Student: How does a small binder grip a mostly helical surface where tyrosines, methionine and leucine lie among polar side chains?

Tutor: It has to cover the greasy parts without stranding polar groups. That is the problem posed by our target, a HEPN domain-containing protein from Halanaerobium. Every structure and outcome here is a computed prediction, not a measurement.

Student: The target sequence is: MAAEKEHLKQAWHNTILSKELSDQKQVHYRDWIITVSFYAALHFVEAWLSTTEMVSAVKYKNSNNVKESIHKIRSDLVKKNTDRRTAHSYKQLYTMSMQARYLMNNGAITTYNYFDNSDAERAVSDYLVNIISYFNYNDSQDEFEISDILN

The starting minibinder, our first parent sequence, is: GALADFERMLEEAGDDEDDLEILEKSLQDPKFVKAFFEGAAEEGGKGPFSKEEIEKYVAEMIEEIRARRAKLQ

Structure prediction before any mutation:
């Protein structure tokens, strides 16, 4: 419960930032929109995990002596416990976030050349929305006063 | 340069199988490769890279990633 709320706080903070950046339509924000959207989704997933016996991806890894990375475990838990659209959305956000991170270190222009605005828009307005909707967290938005930012 | 940029990507992926798999598959995508080498050329001033140079570097990068993934097995 306390962990769920702390994860939802972070998830909505990231969601608001990503939506604001996306609304600006700036070409140099694509990597940030994608990255922040992925971490929003990660925190929505962790909020959901905190309401289950799994508790978190870290707790699940430790309790089951799983060798795989935390990111793999979390992605697998989403795949096993949700539907195909939700699992696809999370995998896409993860993959795009890693690609953005790989290209970011090569200079600012590199992510602009790989991702277009529709990729960034899809991250925040399609994939992230699918995650929020599946876990039924739309109603939590008002609790964290996100509406004041989204005017 | 291109090799320095690849070393940073490899350091970012570390020993994480999923991160390494994403990097390997990305290097198999011509669009990703094009963006990578265009960025490396602009950053380092060493370019443009020929198609043959790109293919050679990409093959070497993929073999390095595969070697790392094999060690995680």
């Amino acid at each position: 419960m306390a962990a769920e709320k702390e994860h939802l706080k972070q998830a909505w903070h990231n969601t608001i930032l990503s939506k604001e950046l996306s609304d600006q339509k700036q070409v140099h924000y694509r990597d940030w929109i994608i990255t922040v959207s992925f971490y929003a989704a990660l925190h929505f997933v962790e909020a959901w995990l905190s309401t289950t016996e799994m508790v978190s991806a870290v707790k699940y890894k430790n309790s089951n002596n799983v060798k795989e990375s935390i990111h793999k475990i979390r992605s697998d838990l989403v795949k096993k416990n949700t539907d195909r659209r939700t699992a696809h959305s999370y995998k896409q956000l993860y993959t795009m976030s890693m690609q953005a991170r790989y290209l970011m270190n090569n200079g600012a222009i590199t992510t602009y050349n790989y991702f277009d605005n529709s990729d960034a828009e899809r991250a925040v307005s399609d994939y992230l929305v699918n995650i929020i909707s599946y876990f039924n967290y739309n109603d939590s938005q008002d609790e964290f006063e996100i509406s004041d930012i989204l005017n | 340069g291109a090799l320095a940029d690849f070393e940073r990507m490899l350091e970012e992926a570390g020993d994480d199988e999923d991160d390494l798999e994403i990097l390997e598959k990305s290097l198999q995508d011509p669009k990703f490769v094009k963006a990578f080498f265009e960025g490396a050329a602009e950053e380092g001033g060493k370019g443009p890279f020929s198609k043959e140079e790109i293919e050679k570097y990409v093959a070497e990068m993929i073999e390095e990633i595969r070697a790392r993934r094999a060690k995680l097995q």

What happens on changing the binder's isoleucine 22 to tryptophan and lysine 31 to tyrosine?

Tutor: Ile22 rests against target Tyr94, Thr95 and Met98, while Lys31 lies along target Tyr114 and hydrogen-bonds to its backbone. The modelled interface deteriorates sharply, leaving no reliable placement. Tryptophan may be too bulky, or the lysine's bond may be missed.

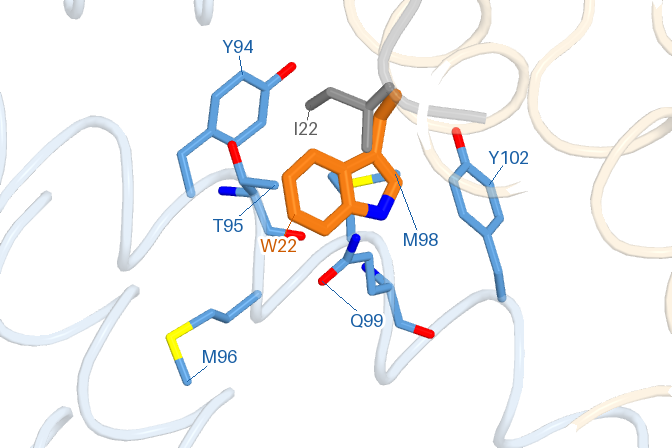
Isoleucine 22 to tryptophan, overlaid on the parent's pose near target Tyr94, Thr95 and Met98, with the old side chain gray, the new orange and the target blue. The close-ups each come from a single predicted structure, whose polar contacts are dashed; the text counts only contacts that most of the models share.

Student: And glutamate 12 to isoleucine with alanine 40 to valine?

Tutor: Glu12 touches target Arg101 and Tyr102, forming a salt bridge with the arginine; Ala40 has no lasting contact. This mutant is a better predicted binder and becomes the parent sequence. Ile12 keeps both neighbors, and Val40 grazes target Asn106. Nonpolar packing may outweigh the lost bridge, though either change could be responsible.

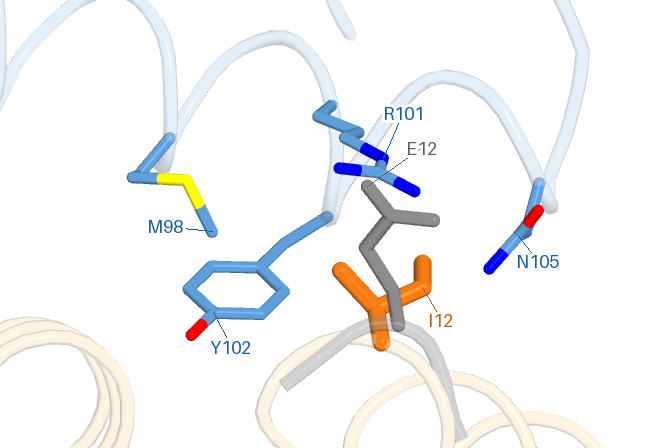
Glutamate 12 to isoleucine, beside target Arg101 and Tyr102.

Student: What about aspartate 5 to arginine, isoleucine 12 to phenylalanine, isoleucine 22 to glutamate and lysine 31 to asparagine?

Tutor: Asp5 brushes target Asn106; the others hold the contacts just described. The combination is computed to be highly unfavorable, with no trustworthy arrangement. Burying a charge against target Met98 is one plausible cause.

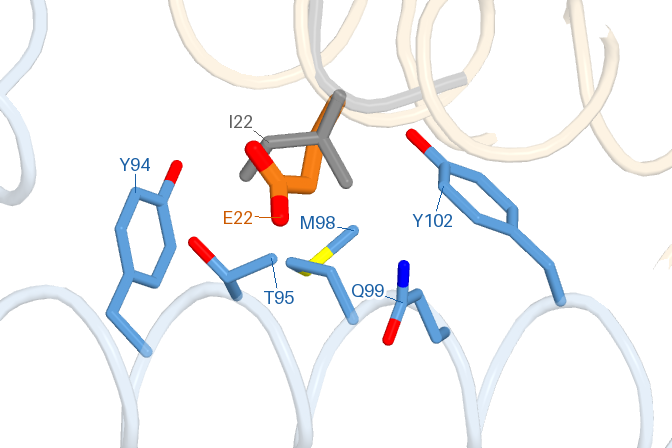
Isoleucine 22 to glutamate, overlaid on the parent's pose near target Tyr94 and Met98.

Student: Aspartate 5 to glutamine and alanine 35 to valine?

Tutor: Asp5 only skims target Asn106, and Ala35, on the third helix, meets target Asn113 and Tyr114. Computed binding goes up, so both changes stay. Gln5 settles against Asn106, Val35 additionally reaches target Leu103 and Thr110, and binder Asp18 gains a salt bridge with target Lys72. Valine's extra methyl groups probably fill spare room.

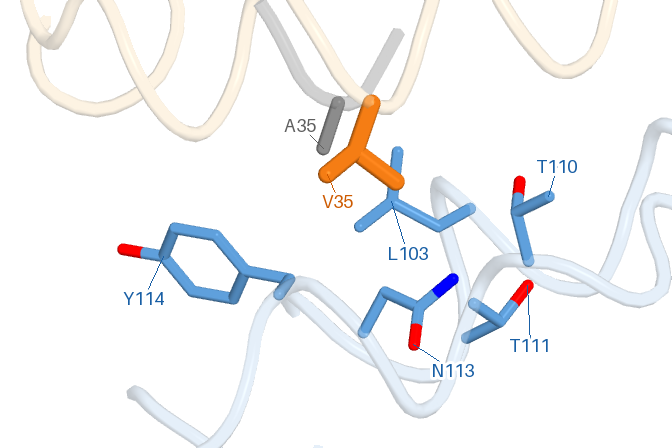
Alanine 35 to valine, among target Leu103, Thr110, Asn113 and Tyr114.

Student: Phenylalanine 32 to leucine and glutamate 43 to glutamine?

Tutor: Phe32 nestles among target Gln99, Leu103 and Tyr114, and Glu43 touches target Asn106. The pair is predicted to destabilize the complex severely, and the binder's position becomes uncertain. Leucine may not fill the ring's space, though the lost charge could also matter.

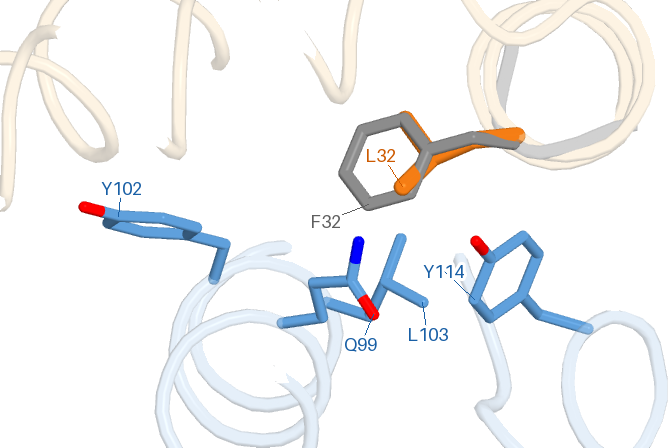
Phenylalanine 32 to leucine, near target Gln99, Leu103 and Tyr114.

Student: Glycine 44 to alanine and glutamate 63 to alanine?

Tutor: Neither residue holds onto the target. Computed binding is essentially unchanged, and the parent sequence stays. The alanines make no lasting contact either.

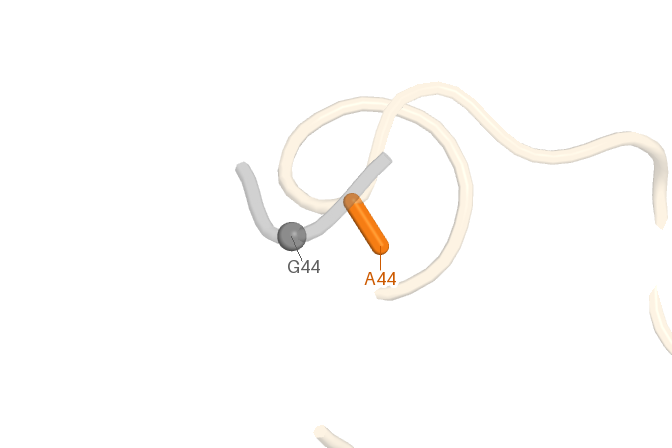
Glycine 44 to alanine, with no target residue close enough to draw.

Student: How about methionine 9 to tyrosine, lysine 31 to tryptophan, phenylalanine 36 to asparagine and valine 40 to asparagine?

Tutor: Met9 leans on target Tyr102 and Lys31 bonds to Tyr114. Phe36 and Val40 skim target Asn106, with Phe36 also grazing Leu103. This is a far poorer predicted binder, without a dependable docking position. New rings may crowd the interface, while the asparagines may weaken the binder's own nonpolar packing.

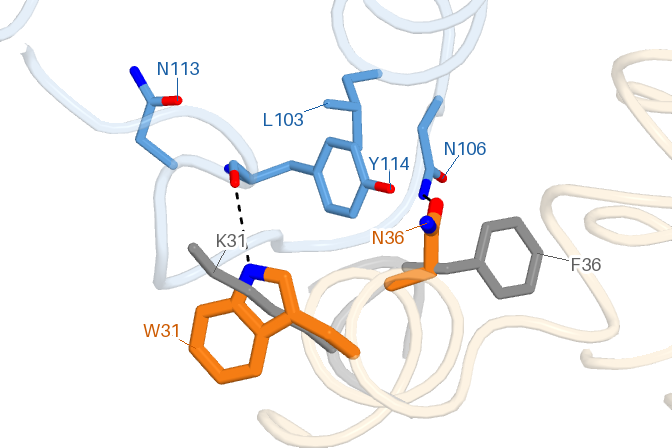
Lysine 31 to tryptophan and phenylalanine 36 to asparagine, near target Leu103, Asn106 and Tyr114.

Student: Glutamine 5 to aspartate, isoleucine 22 to methionine, serine 26 to threonine and valine 35 to alanine?

Tutor: Gln5 touches target Asn106, Ile22 covers the Met98 patch, Ser26 hydrogen-bonds to target Gln99, and Val35 spans Leu103 to Tyr114. Computed binding goes down steeply. Met22 and Thr26 preserve their predecessors' contacts, but Asp5 leaves Asn106, Ala35 loses Leu103 and Thr110, and binder Ala13 and Asp19 let go of target Tyr102. Undoing the earlier gain likely contributes.

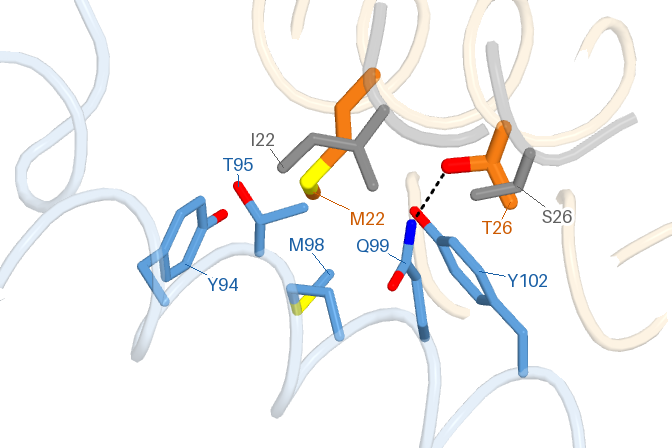
Isoleucine 22 to methionine and serine 26 to threonine, near target Tyr94, Met98 and Gln99.

Student: Aspartate 29 to leucine and lysine 31 to asparagine?

Tutor: Both hydrogen-bond to target Tyr114, Asp29 from a loop. The modelled interface deteriorates. Asn31 still touches that tyrosine and Leu29 grazes it and Gln99, but both bonds vanish, suggesting that contact alone cannot replace them.

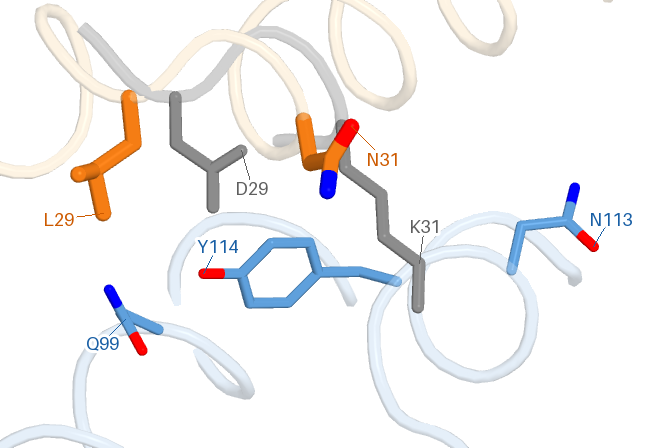
Aspartate 29 to leucine and lysine 31 to asparagine, near target Gln99 and Tyr114.

Student: Aspartate 19 to glutamate, lysine 31 to arginine, glycine 39 to alanine and valine 40 to alanine?

Tutor: Asp19 hydrogen-bonds to target Tyr94 and, through its backbone, Tyr102, while touching Met98. Lys31 bonds to Tyr114. Gly39 and Val40 brush target Asn106, the glycine also Ala108 and Thr110. The set is computed to be strongly unfavorable. Glu19 keeps its contacts, but Arg31 misses the backbone bond, both alanines shed light contacts, and binder Asp18 loses its salt bridge. Positive charge alone apparently does not reproduce lysine's fit.

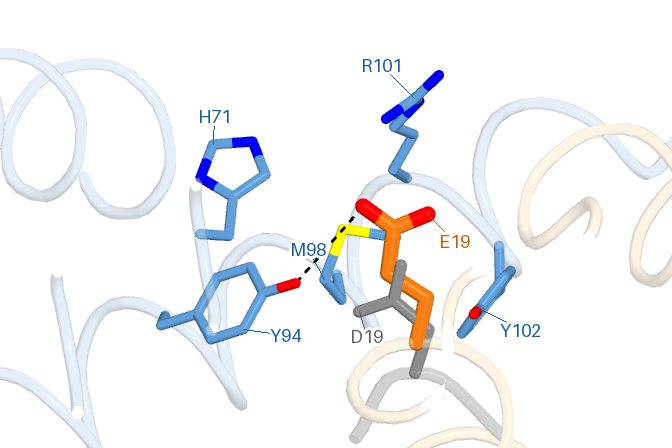
Aspartate 19 to glutamate, beside target Tyr94, Met98 and Tyr102.

Student: Phenylalanine 32 to glutamate and glutamate 43 to aspartate?

Tutor: These touch the target's Leu103 patch and Asn106, respectively. The mutant is predicted to destabilize the complex greatly, and no convincing placement emerges. A carboxylate probably suits the ring's greasy surroundings poorly, although position 43 again changes alongside it.

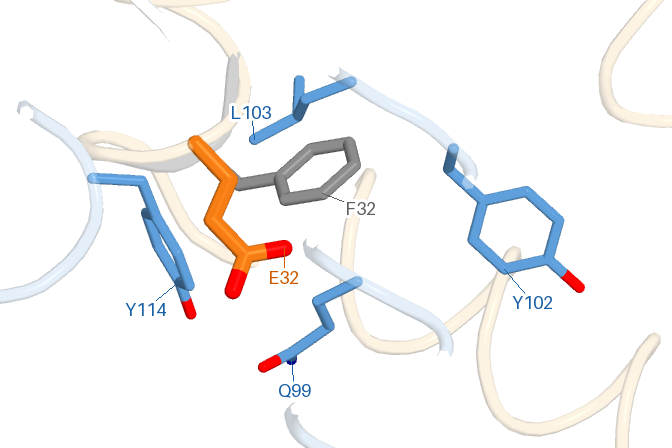
Phenylalanine 32 to glutamate, overlaid on the parent's pose near target Leu103 and Tyr114.

Student: Valine 35 to tyrosine and glycine 39 to tryptophan?

Tutor: Val35 contacts target Leu103, Thr110, Asn113 and Tyr114, with Gly39 lightly touching nearby. Computed binding goes down a long way. Trp39 reaches Thr110, but Tyr35 loses it, and the binder's Asp18 salt bridge and Asp29 hydrogen bond disappear. The added bulk may shift the binder.

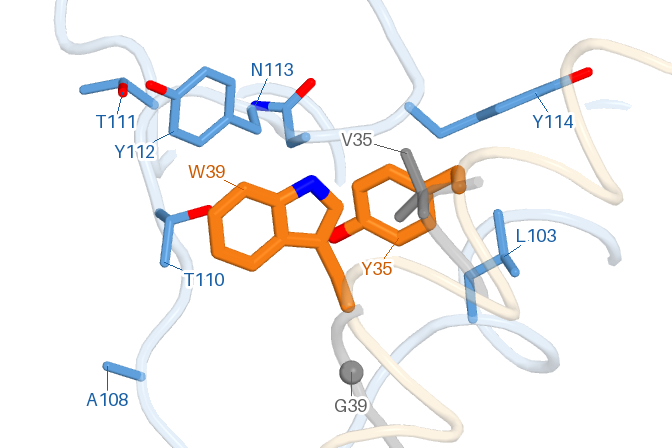
Valine 35 to tyrosine and glycine 39 to tryptophan, near target Leu103, Thr110 and Tyr114.

Student: Arginine 8 to methionine and valine 35 to isoleucine?

Tutor: Arg8 just brushes target Asn105, and Val35 sits as before. The modelled interface deteriorates greatly. Met8 still brushes Asn105, but Ile35 loses Thr110 and the Asp18 salt bridge breaks. Even one extra carbon may be too much, though losing the arginine could contribute.

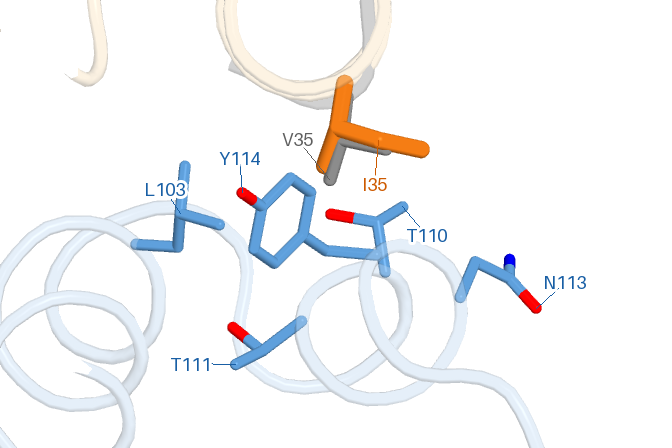
Valine 35 to isoleucine, among target Leu103, Thr110, Asn113 and Tyr114.

Student: Arginine 8 to histidine and valine 35 to tyrosine?

Tutor: The starting contacts are the same. The result is a much poorer predicted binder. His8 leaves the target. Tyr35 hydrogen-bonds to the backbone of target Asn113 but gives up Leu103 and Thr110, and binder Asp29 loses its bond. A new hydrogen bond seemingly cannot repay a poor fit.

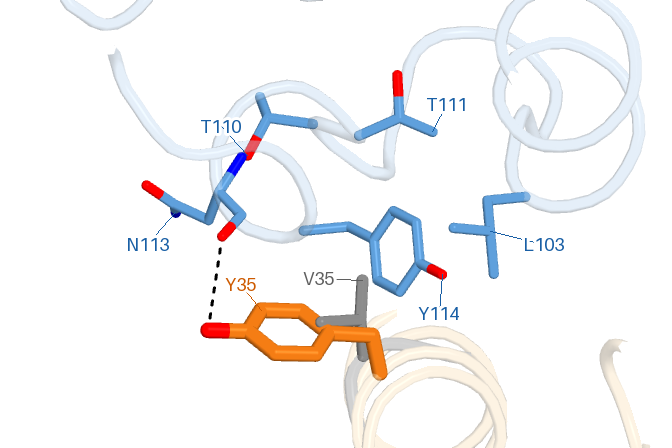
Valine 35 to tyrosine, near target Thr110, Asn113 and Tyr114.

Student: Aspartate 15 to asparagine, glycine 44 to alanine, isoleucine 65 to valine and alanine 67 to arginine?

Tutor: None engages the target steadily. The modelled interface improves, and all four enter the parent sequence. Their replacements make no lasting contact either, so contacts do not explain the gain.

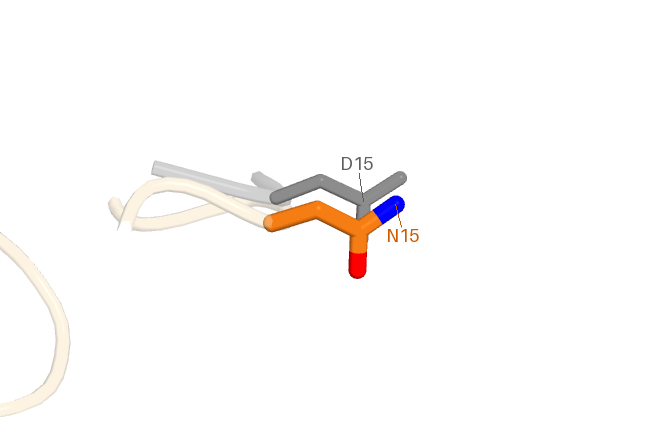
Aspartate 15 to asparagine, with no target residue within drawing range.

Student: Phenylalanine 49 to tyrosine and glutamate 63 to alanine?

Tutor: Both lie off the interface, in a loop and the fourth helix. Computed binding holds about level, so neither is kept. The new side chains also stay clear of the target.

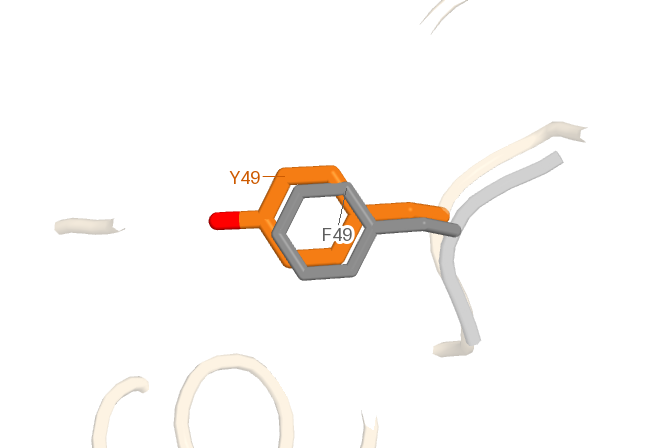
Phenylalanine 49 to tyrosine, with no target residue near enough to show.

Student: Which design comes out best overall?

Tutor: The one carrying Gln5, Ile12, Asn15, Val35, Val40, Ala44, Val65 and Arg67. It is a far better predicted binder than the start, with a confidently modelled interface: GALAQFERMLEIAGNDEDDLEILEKSLQDPKFVKVFFEGVAEEAGKGPFSKEEIEKYVAEMIEEVRRRRAKLQ

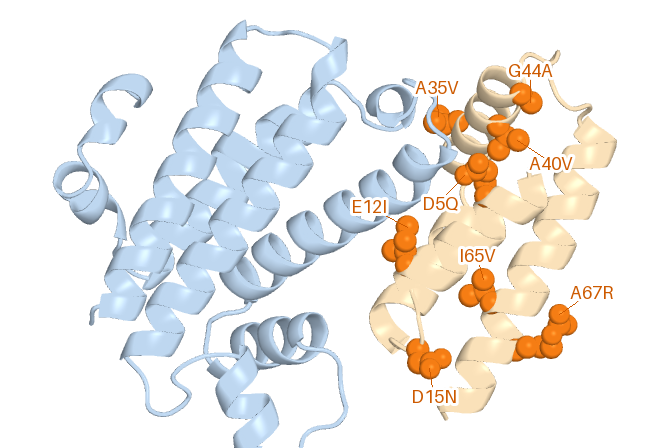
The final complex, with the target pale blue, the binder pale orange and side chains that differ from the start as orange spheres.

Student: So what does this target want from a binder?

Tutor: The predictions favor closely fitted nonpolar side chains: Met9, Ile12, Ala13 and Leu23 around target Tyr102, Ile22 against target Met98, an aromatic Phe32 between target Tyr102 and Tyr114, and a compact Val35 reaching target Leu103 and Thr110.

Around them, they favor precise polar pairings: binder Asp16 with target Ser69, Asp18 with Lys72, Asp19 with Tyr94, Ser26 with Gln99, and both Asp29 and Lys31 with Tyr114.

They disfavor acidic residues at 22 or 32, a large ring at 22, anything bigger or smaller than valine at 35, and replacing Lys31. Because changes always come in groups, each single-position preference remains an inference.